# Mutating a minibinder against a Streptomyces DUF3224 protein

The target is a DUF3224 domain-containing protein from Streptomyces.

Target sequence: MAGQQAAKATFRMLSWDEKPLGEEQEGGPRIVHASTTQRFEGEIEGDVRAEYLMVRPDDTFADIAGMLTVTGTLGGRSGGFALRTNGTFDKGTLQAELWVVPGSGTGELAGLSGGGNYLSQEEAAGTVSLSYRFD

Starting binder: MPKLREYVRRRYVIRKNGKEMTINADIPENHRDGRWARLRVKDLKTGEVQEEVMPLMDAYFFRMALGGDPDIEVEIEEVEPQ

All structures and effects on binding described here are computational predictions, not measurements.

## Design 1: N24R

Q: What does N24R do to the starting binder?

A: It is predicted to be tolerated, and the start remains the running best. Either residue packs against target Asp17 and hydrogen-bonds to target Trp16 and Glu18. Those bonds join backbones, which may explain the tolerance.

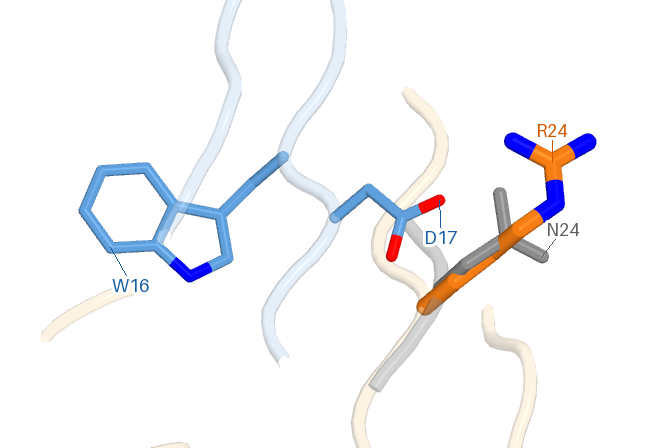
N24R, with the old side chain gray, the new one orange, and target Trp16 and Asp17 blue. Here and below, any dashes link polar atoms that lie close in one sampled model; some don't hold up in repeat predictions, and the text doesn't count them.

## Design 2: L4R/P28L/R63S

Q: How does L4R/P28L/R63S compare with the start?

A: It ranks lower. Binder Arg4 and Ser63 gain packing against target Glu123's neighbour Glu122 in the case of the serine, and target Glu23 in the case of the arginine. Binder Leu28 loses most of proline's contact with target Arg30, a possible but unisolated cause.

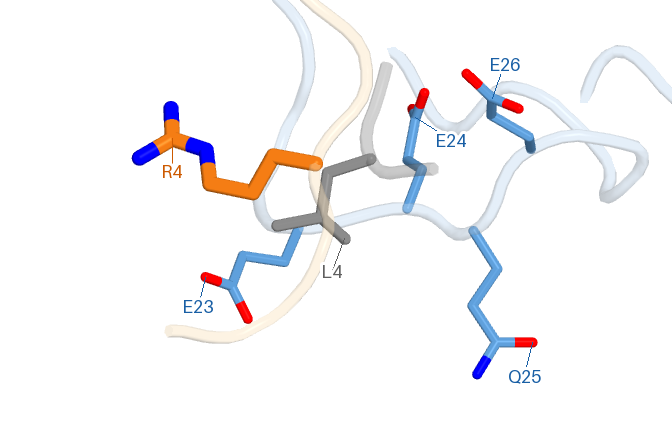
L4R beside target Glu23 through Glu26.

## Design 3: L4H/I23Y/R32I

Q: What follows from L4H/I23Y/R32I?

A: The rank is about the same, so nothing is kept. Binder His4 meets target Glu23, and Tyr23 rests on target Trp16 as isoleucine does. R32I removes a salt bridge to target Glu26, which appears dispensable here.

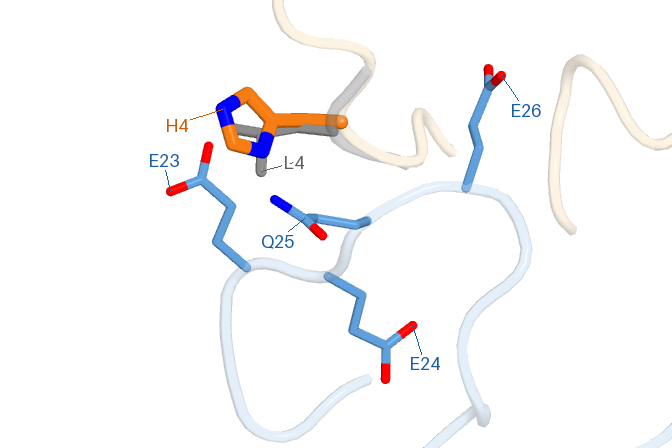
L4H beside target Glu23 through Glu26.

## Design 4: M21F/D33R/M57A

Q: Where does M21F/D33R/M57A rank?

A: Lower than the start. Binder Phe21 broadens its strand contact, but Arg33 loses a hydrogen bond to target Gly27. In the binder's helix, Ala57 gives up methionine's packing against target Arg56, Thr60, Phe61 and Phe89, plausibly leaving that patch underfilled.

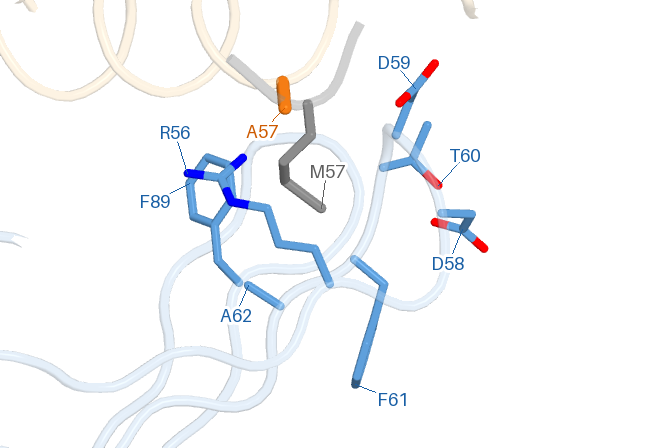
M57A with target Arg56, Asp59, Thr60, Phe61 and Phe89.

## Design 5: G68Y

Q: Does G68Y, in a binder loop, matter?

A: It is predicted to be tolerated, and is not kept. Tyrosine lies against target Glu123, Ala124 and Ala125, while binder Ala65 loses contact with target Met13. Added contact need not raise the rank.

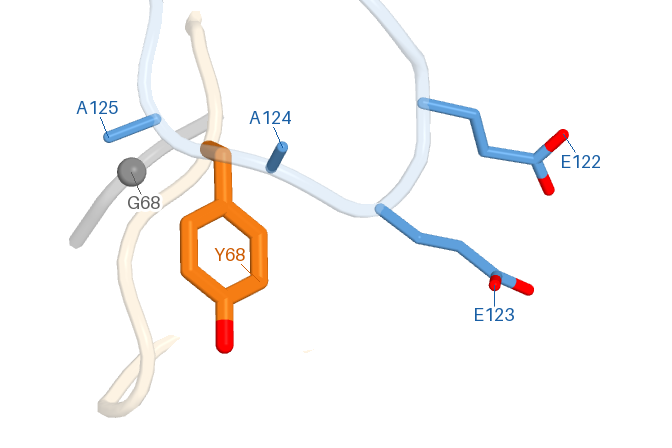
G68Y beside target Glu122 through Ala125.

## Design 6: M21D

Q: What is the effect of M21D?

A: It is predicted to be severely damaging, and the binder cannot be placed reliably. Met21, on the binder's second strand, covers target Leu14. A short, charged aspartate probably suits that nonpolar neighbour poorly.

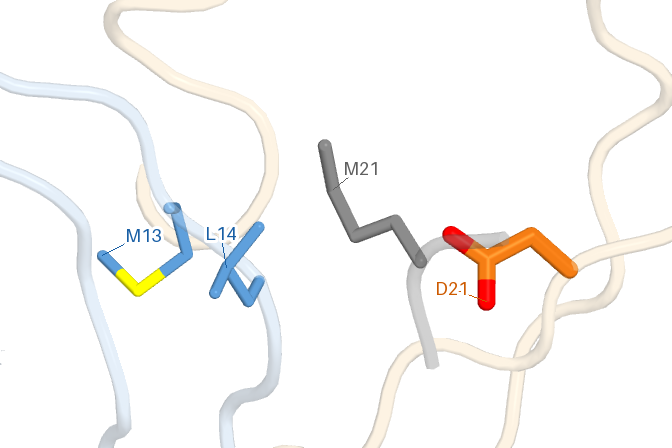
M21D laid onto the earlier pose, near target Met13 and Leu14.

## Design 7: Y60D/G68M

Q: How does Y60D/G68M fare?

A: It ranks far lower, with no dependable pose. In the start, binder Tyr60 packs against target Thr60, Phe89, Lys91 and Gly92, whereas binder Gly68 only grazes the target. Trading the ring for a charge is the likelier cause.

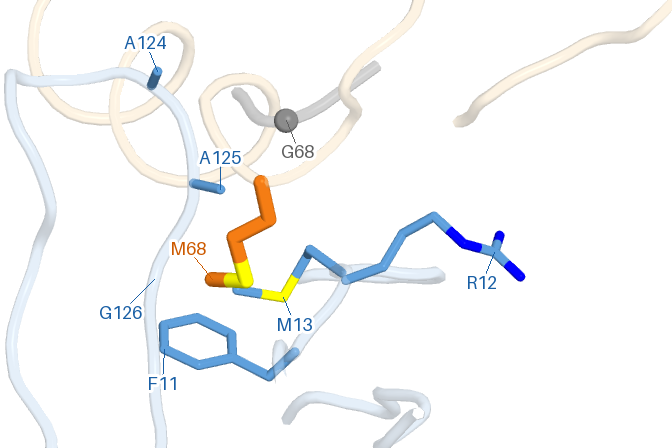
G68M laid onto the earlier pose, near target Met13, Ala124 and Ala125.

## Design 8: R5F/M57V/D58L

Q: What about R5F/M57V/D58L?

A: It ranks about level, and the start stays. Binder Phe5 keeps its loop packing without arginine's polar bonds, and Leu58 forfeits salt bridges to target Arg30 and Arg56 but removes a like charge near target Glu18. Binder Val57 retains most of methionine's contacts. Losses and relief may offset each other.

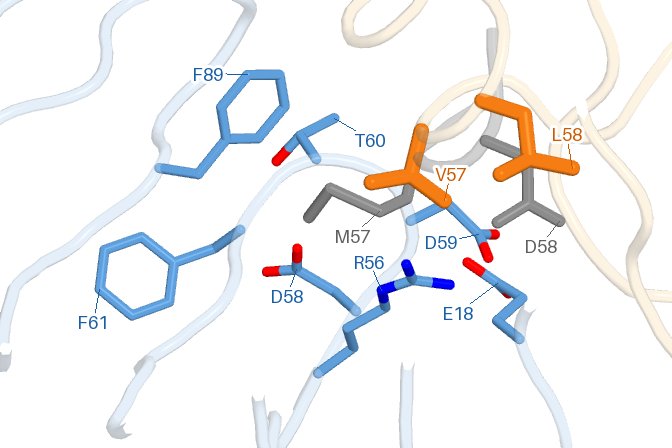
M57V/D58L with target Glu18, Arg56, Thr60 and Phe89.

## Design 9: E29V/F61L

Q: What does E29V/F61L do?

A: It is predicted to strengthen binding and becomes the running best. In the binder's helix, Leu61 keeps target Trp16 and Phe89 and exchanges target Met54 for Met13. Binder position 29 makes no lasting contact either way, so a better hydrophobic fit at 61 is plausible, though not isolated.

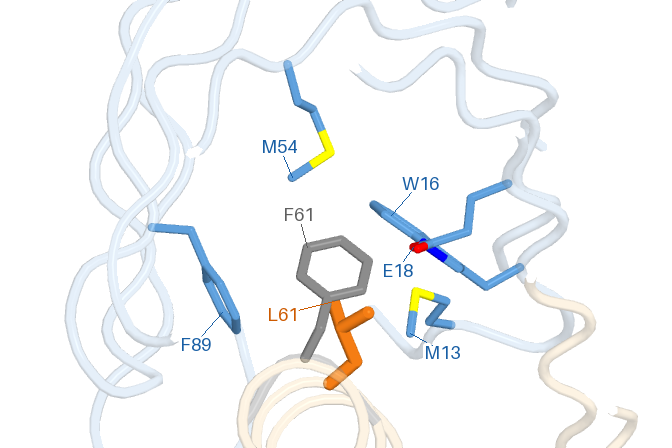
F61L among target Met13, Trp16, Met54 and Phe89.

## Design 10: M21D/D26E/L56Y

Q: How does the running best respond to M21D/D26E/L56Y?

A: The design ranks far lower, and its placement is uncertain. Beforehand, binder Met21 covers target Met13 through Ser15, Asp26 pairs with the backbone of target Glu18, and binder Leu56 is peripheral. M21D, very damaging alone, could account for the drop.

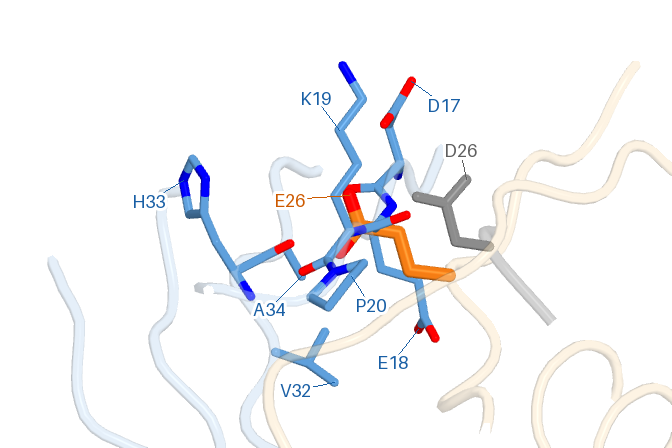
D26E laid onto the earlier pose, near target Glu18, Lys19 and Pro20.

## Design 11: R5H/G34H/A65L

Q: What is predicted for R5H/G34H/A65L?

A: It is predicted to weaken binding. Binder His34 gains a hydrogen bond to target Asp59, and Leu65 stays on target Met13. Binder His5, however, loses arginine's salt bridge to target Glu24 and its loop packing. Phenylalanine keeps packing there in design 8, so that loss may matter more than the charge.

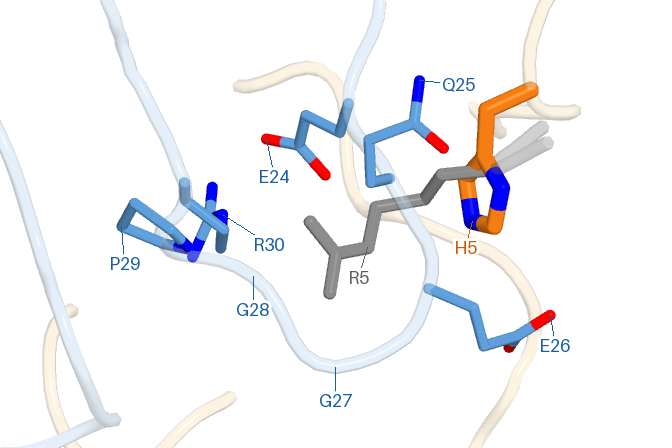
R5H beside target Glu24 through Arg30.

## Design 12: P28V/N30Q/L61F

Q: Where does P28V/N30Q/L61F rank?

A: Far lower than the running best. Binder Phe61 leaves target Met13 for Met54 and Arg56, Val28 loosens contact with target Arg30, and binder position 30 stays marginal. Undoing F61L and losing the proline may both contribute.

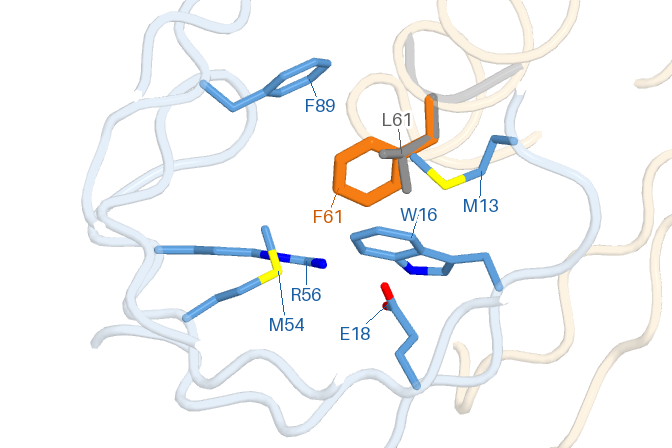
L61F among target Met13, Trp16, Met54, Arg56 and Phe89.

## Design 13: K3R

Q: Does K3R change the ranking?

A: Hardly: it is predicted to be tolerated and is not kept. Both positive residues pack against target Glu26 and share a backbone hydrogen bond with it, so they seem interchangeable.

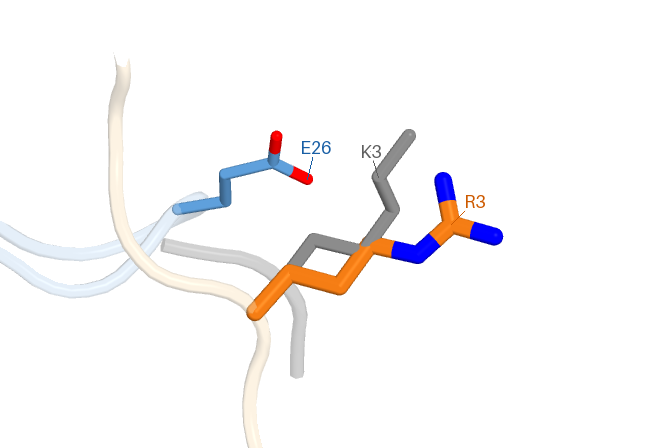
K3R beside target Glu26.

## Design 14: P55L

Q: How does P55L fare?

A: It is predicted to be advantageous and joins E29V/F61L in the running best. Just before the binder's helix, leucine brushes target Arg30, where proline makes no stable contact. Binder Asn30 and Asp33 gain packing against target Glu26, while binder Asp26 loses its backbone pairing with target Glu18. These shifts do not clearly explain the gain.

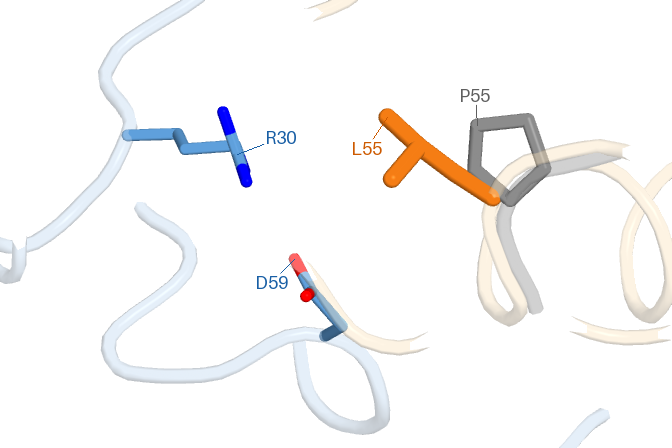
P55L near target Arg30 and Asp59.

## Design 15: Y7I/D33P

Q: What follows from Y7I/D33P?

A: The design ranks lower. Binder Ile7 loses tyrosine's hydrogen bond to target Glu24 and most packing against target Pro20. Binder Pro33 loses hydrogen bonds to target Gly27 and Arg30. Either mutation could loosen the hold on this target loop.

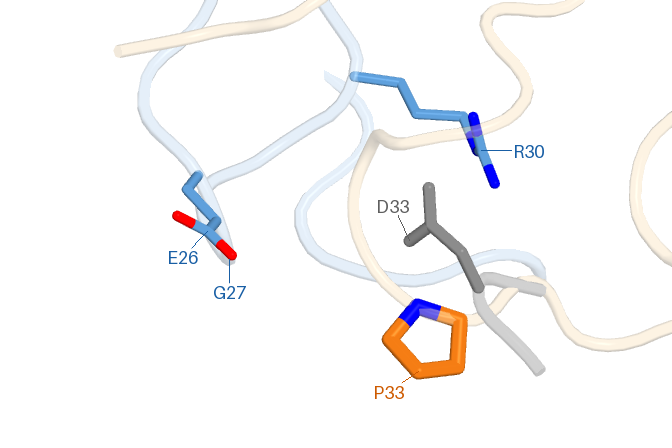
D33P near target Glu26, Gly27 and Arg30.

## Design 16: Y60A

Q: What is the effect of Y60A?

A: It is predicted to weaken binding greatly. Alanine still reaches target Phe89, but not target Thr60, Lys91 or Gly92. This single mutation suggests that the ring's broad coverage matters, consistent with design 7.

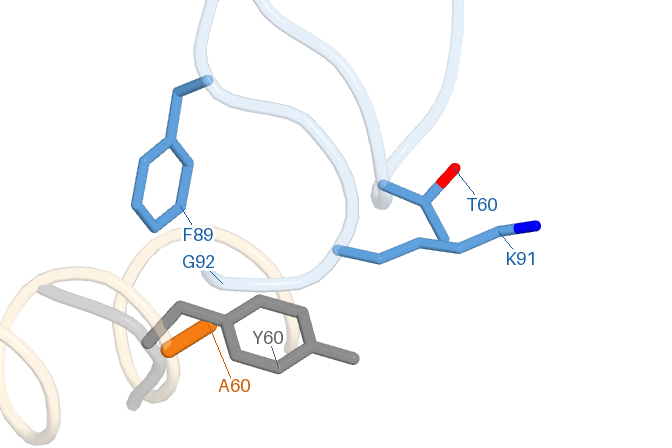
Y60A with target Thr60, Phe89, Lys91 and Gly92.

## Design 17: T22I/P28F

Q: How does T22I/P28F compare?

A: It ranks far lower. Binder Ile22 keeps the backbone bonds to target Leu14 and Trp16, and Phe28 increases contact with target Arg30, so these contacts leave the drop unexplained. Proline may help shape the binder's strand, but it is never mutated alone.

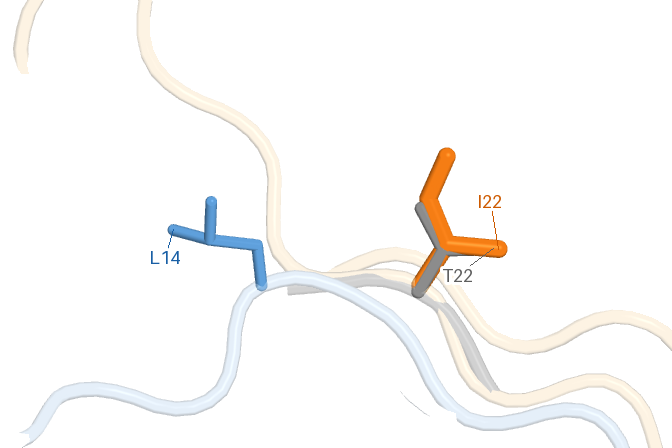
T22I beside target Leu14.

## Design 18: K16A/M21F/D58Y

Q: What does K16A/M21F/D58Y do?

A: It ranks higher and becomes the running best. Binder Phe21 extends methionine's packing from target Met13 and Leu14 to Ser15 and Trp16. Binder Tyr58 replaces a like charge near target Glu18 with a hydrogen bond and packing, while binder position 16 stays out of contact. Both interface mutations may help, but neither is isolated, and M21F also appears in the lower-ranking design 4.

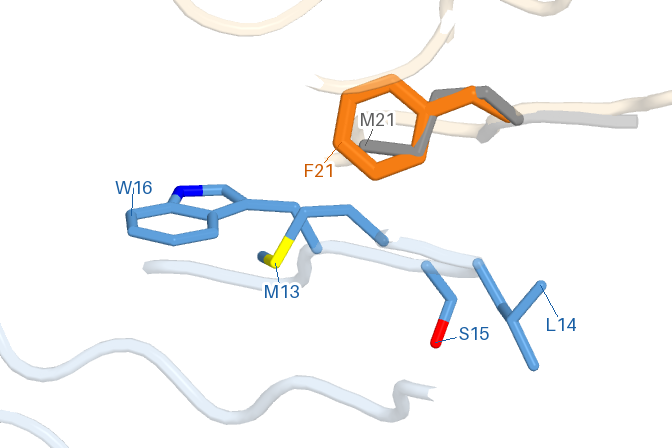
M21F against target Met13 through Trp16.

## The overall best: K16A/M21F/E29V/P55L/D58Y/F61L

Design 18 ranks far higher than the start, and its interface is confidently predicted.

Final sequence: MPKLREYVRRRYVIRANGKEFTINADIPVNHRDGRWARLRVKDLKTGEVQEEVMLLMYAYLFRMALGGDPDIEVEIEEVEPQ

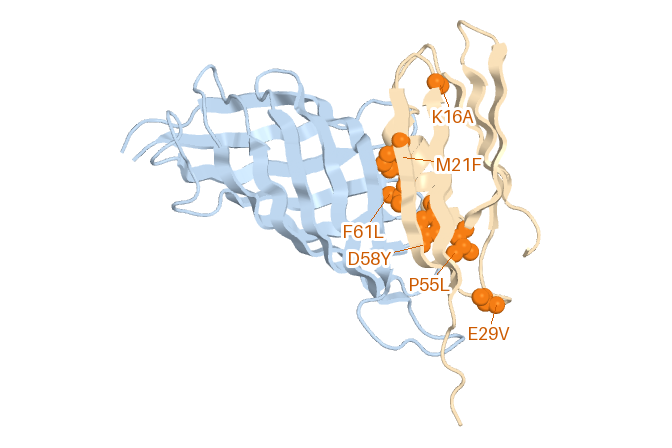
The final complex, with the target pale blue, the binder pale orange and side chains that differ from the start as orange spheres.

## What this target wants from a binder

The predictions favor a binder strand that pairs, through the backbone of positions 22 and 24, with target Leu14, Trp16 and Glu18. Binder position 21 suits a large nonpolar side chain, methionine or phenylalanine.

On the binder's helix, they favor Tyr60 spread across target Thr60, Phe89, Lys91 and Gly92, with nonpolar residues at binder positions 57, 61 and 64 around target Phe89. Leucine at binder position 55 is predicted to help in its own right. Binder Leu61 and an uncharged hydrogen-bonding residue at 58 have support only in combination with other mutations. Along the target's acidic loop, higher-ranking designs keep a well-packed side chain at binder position 5 and tyrosine at 7.

The predictions argue most clearly against aspartate at binder position 21 and removal of the ring at 60. With less certainty, they also disfavor alanine at 57 and replacement of binder Pro28.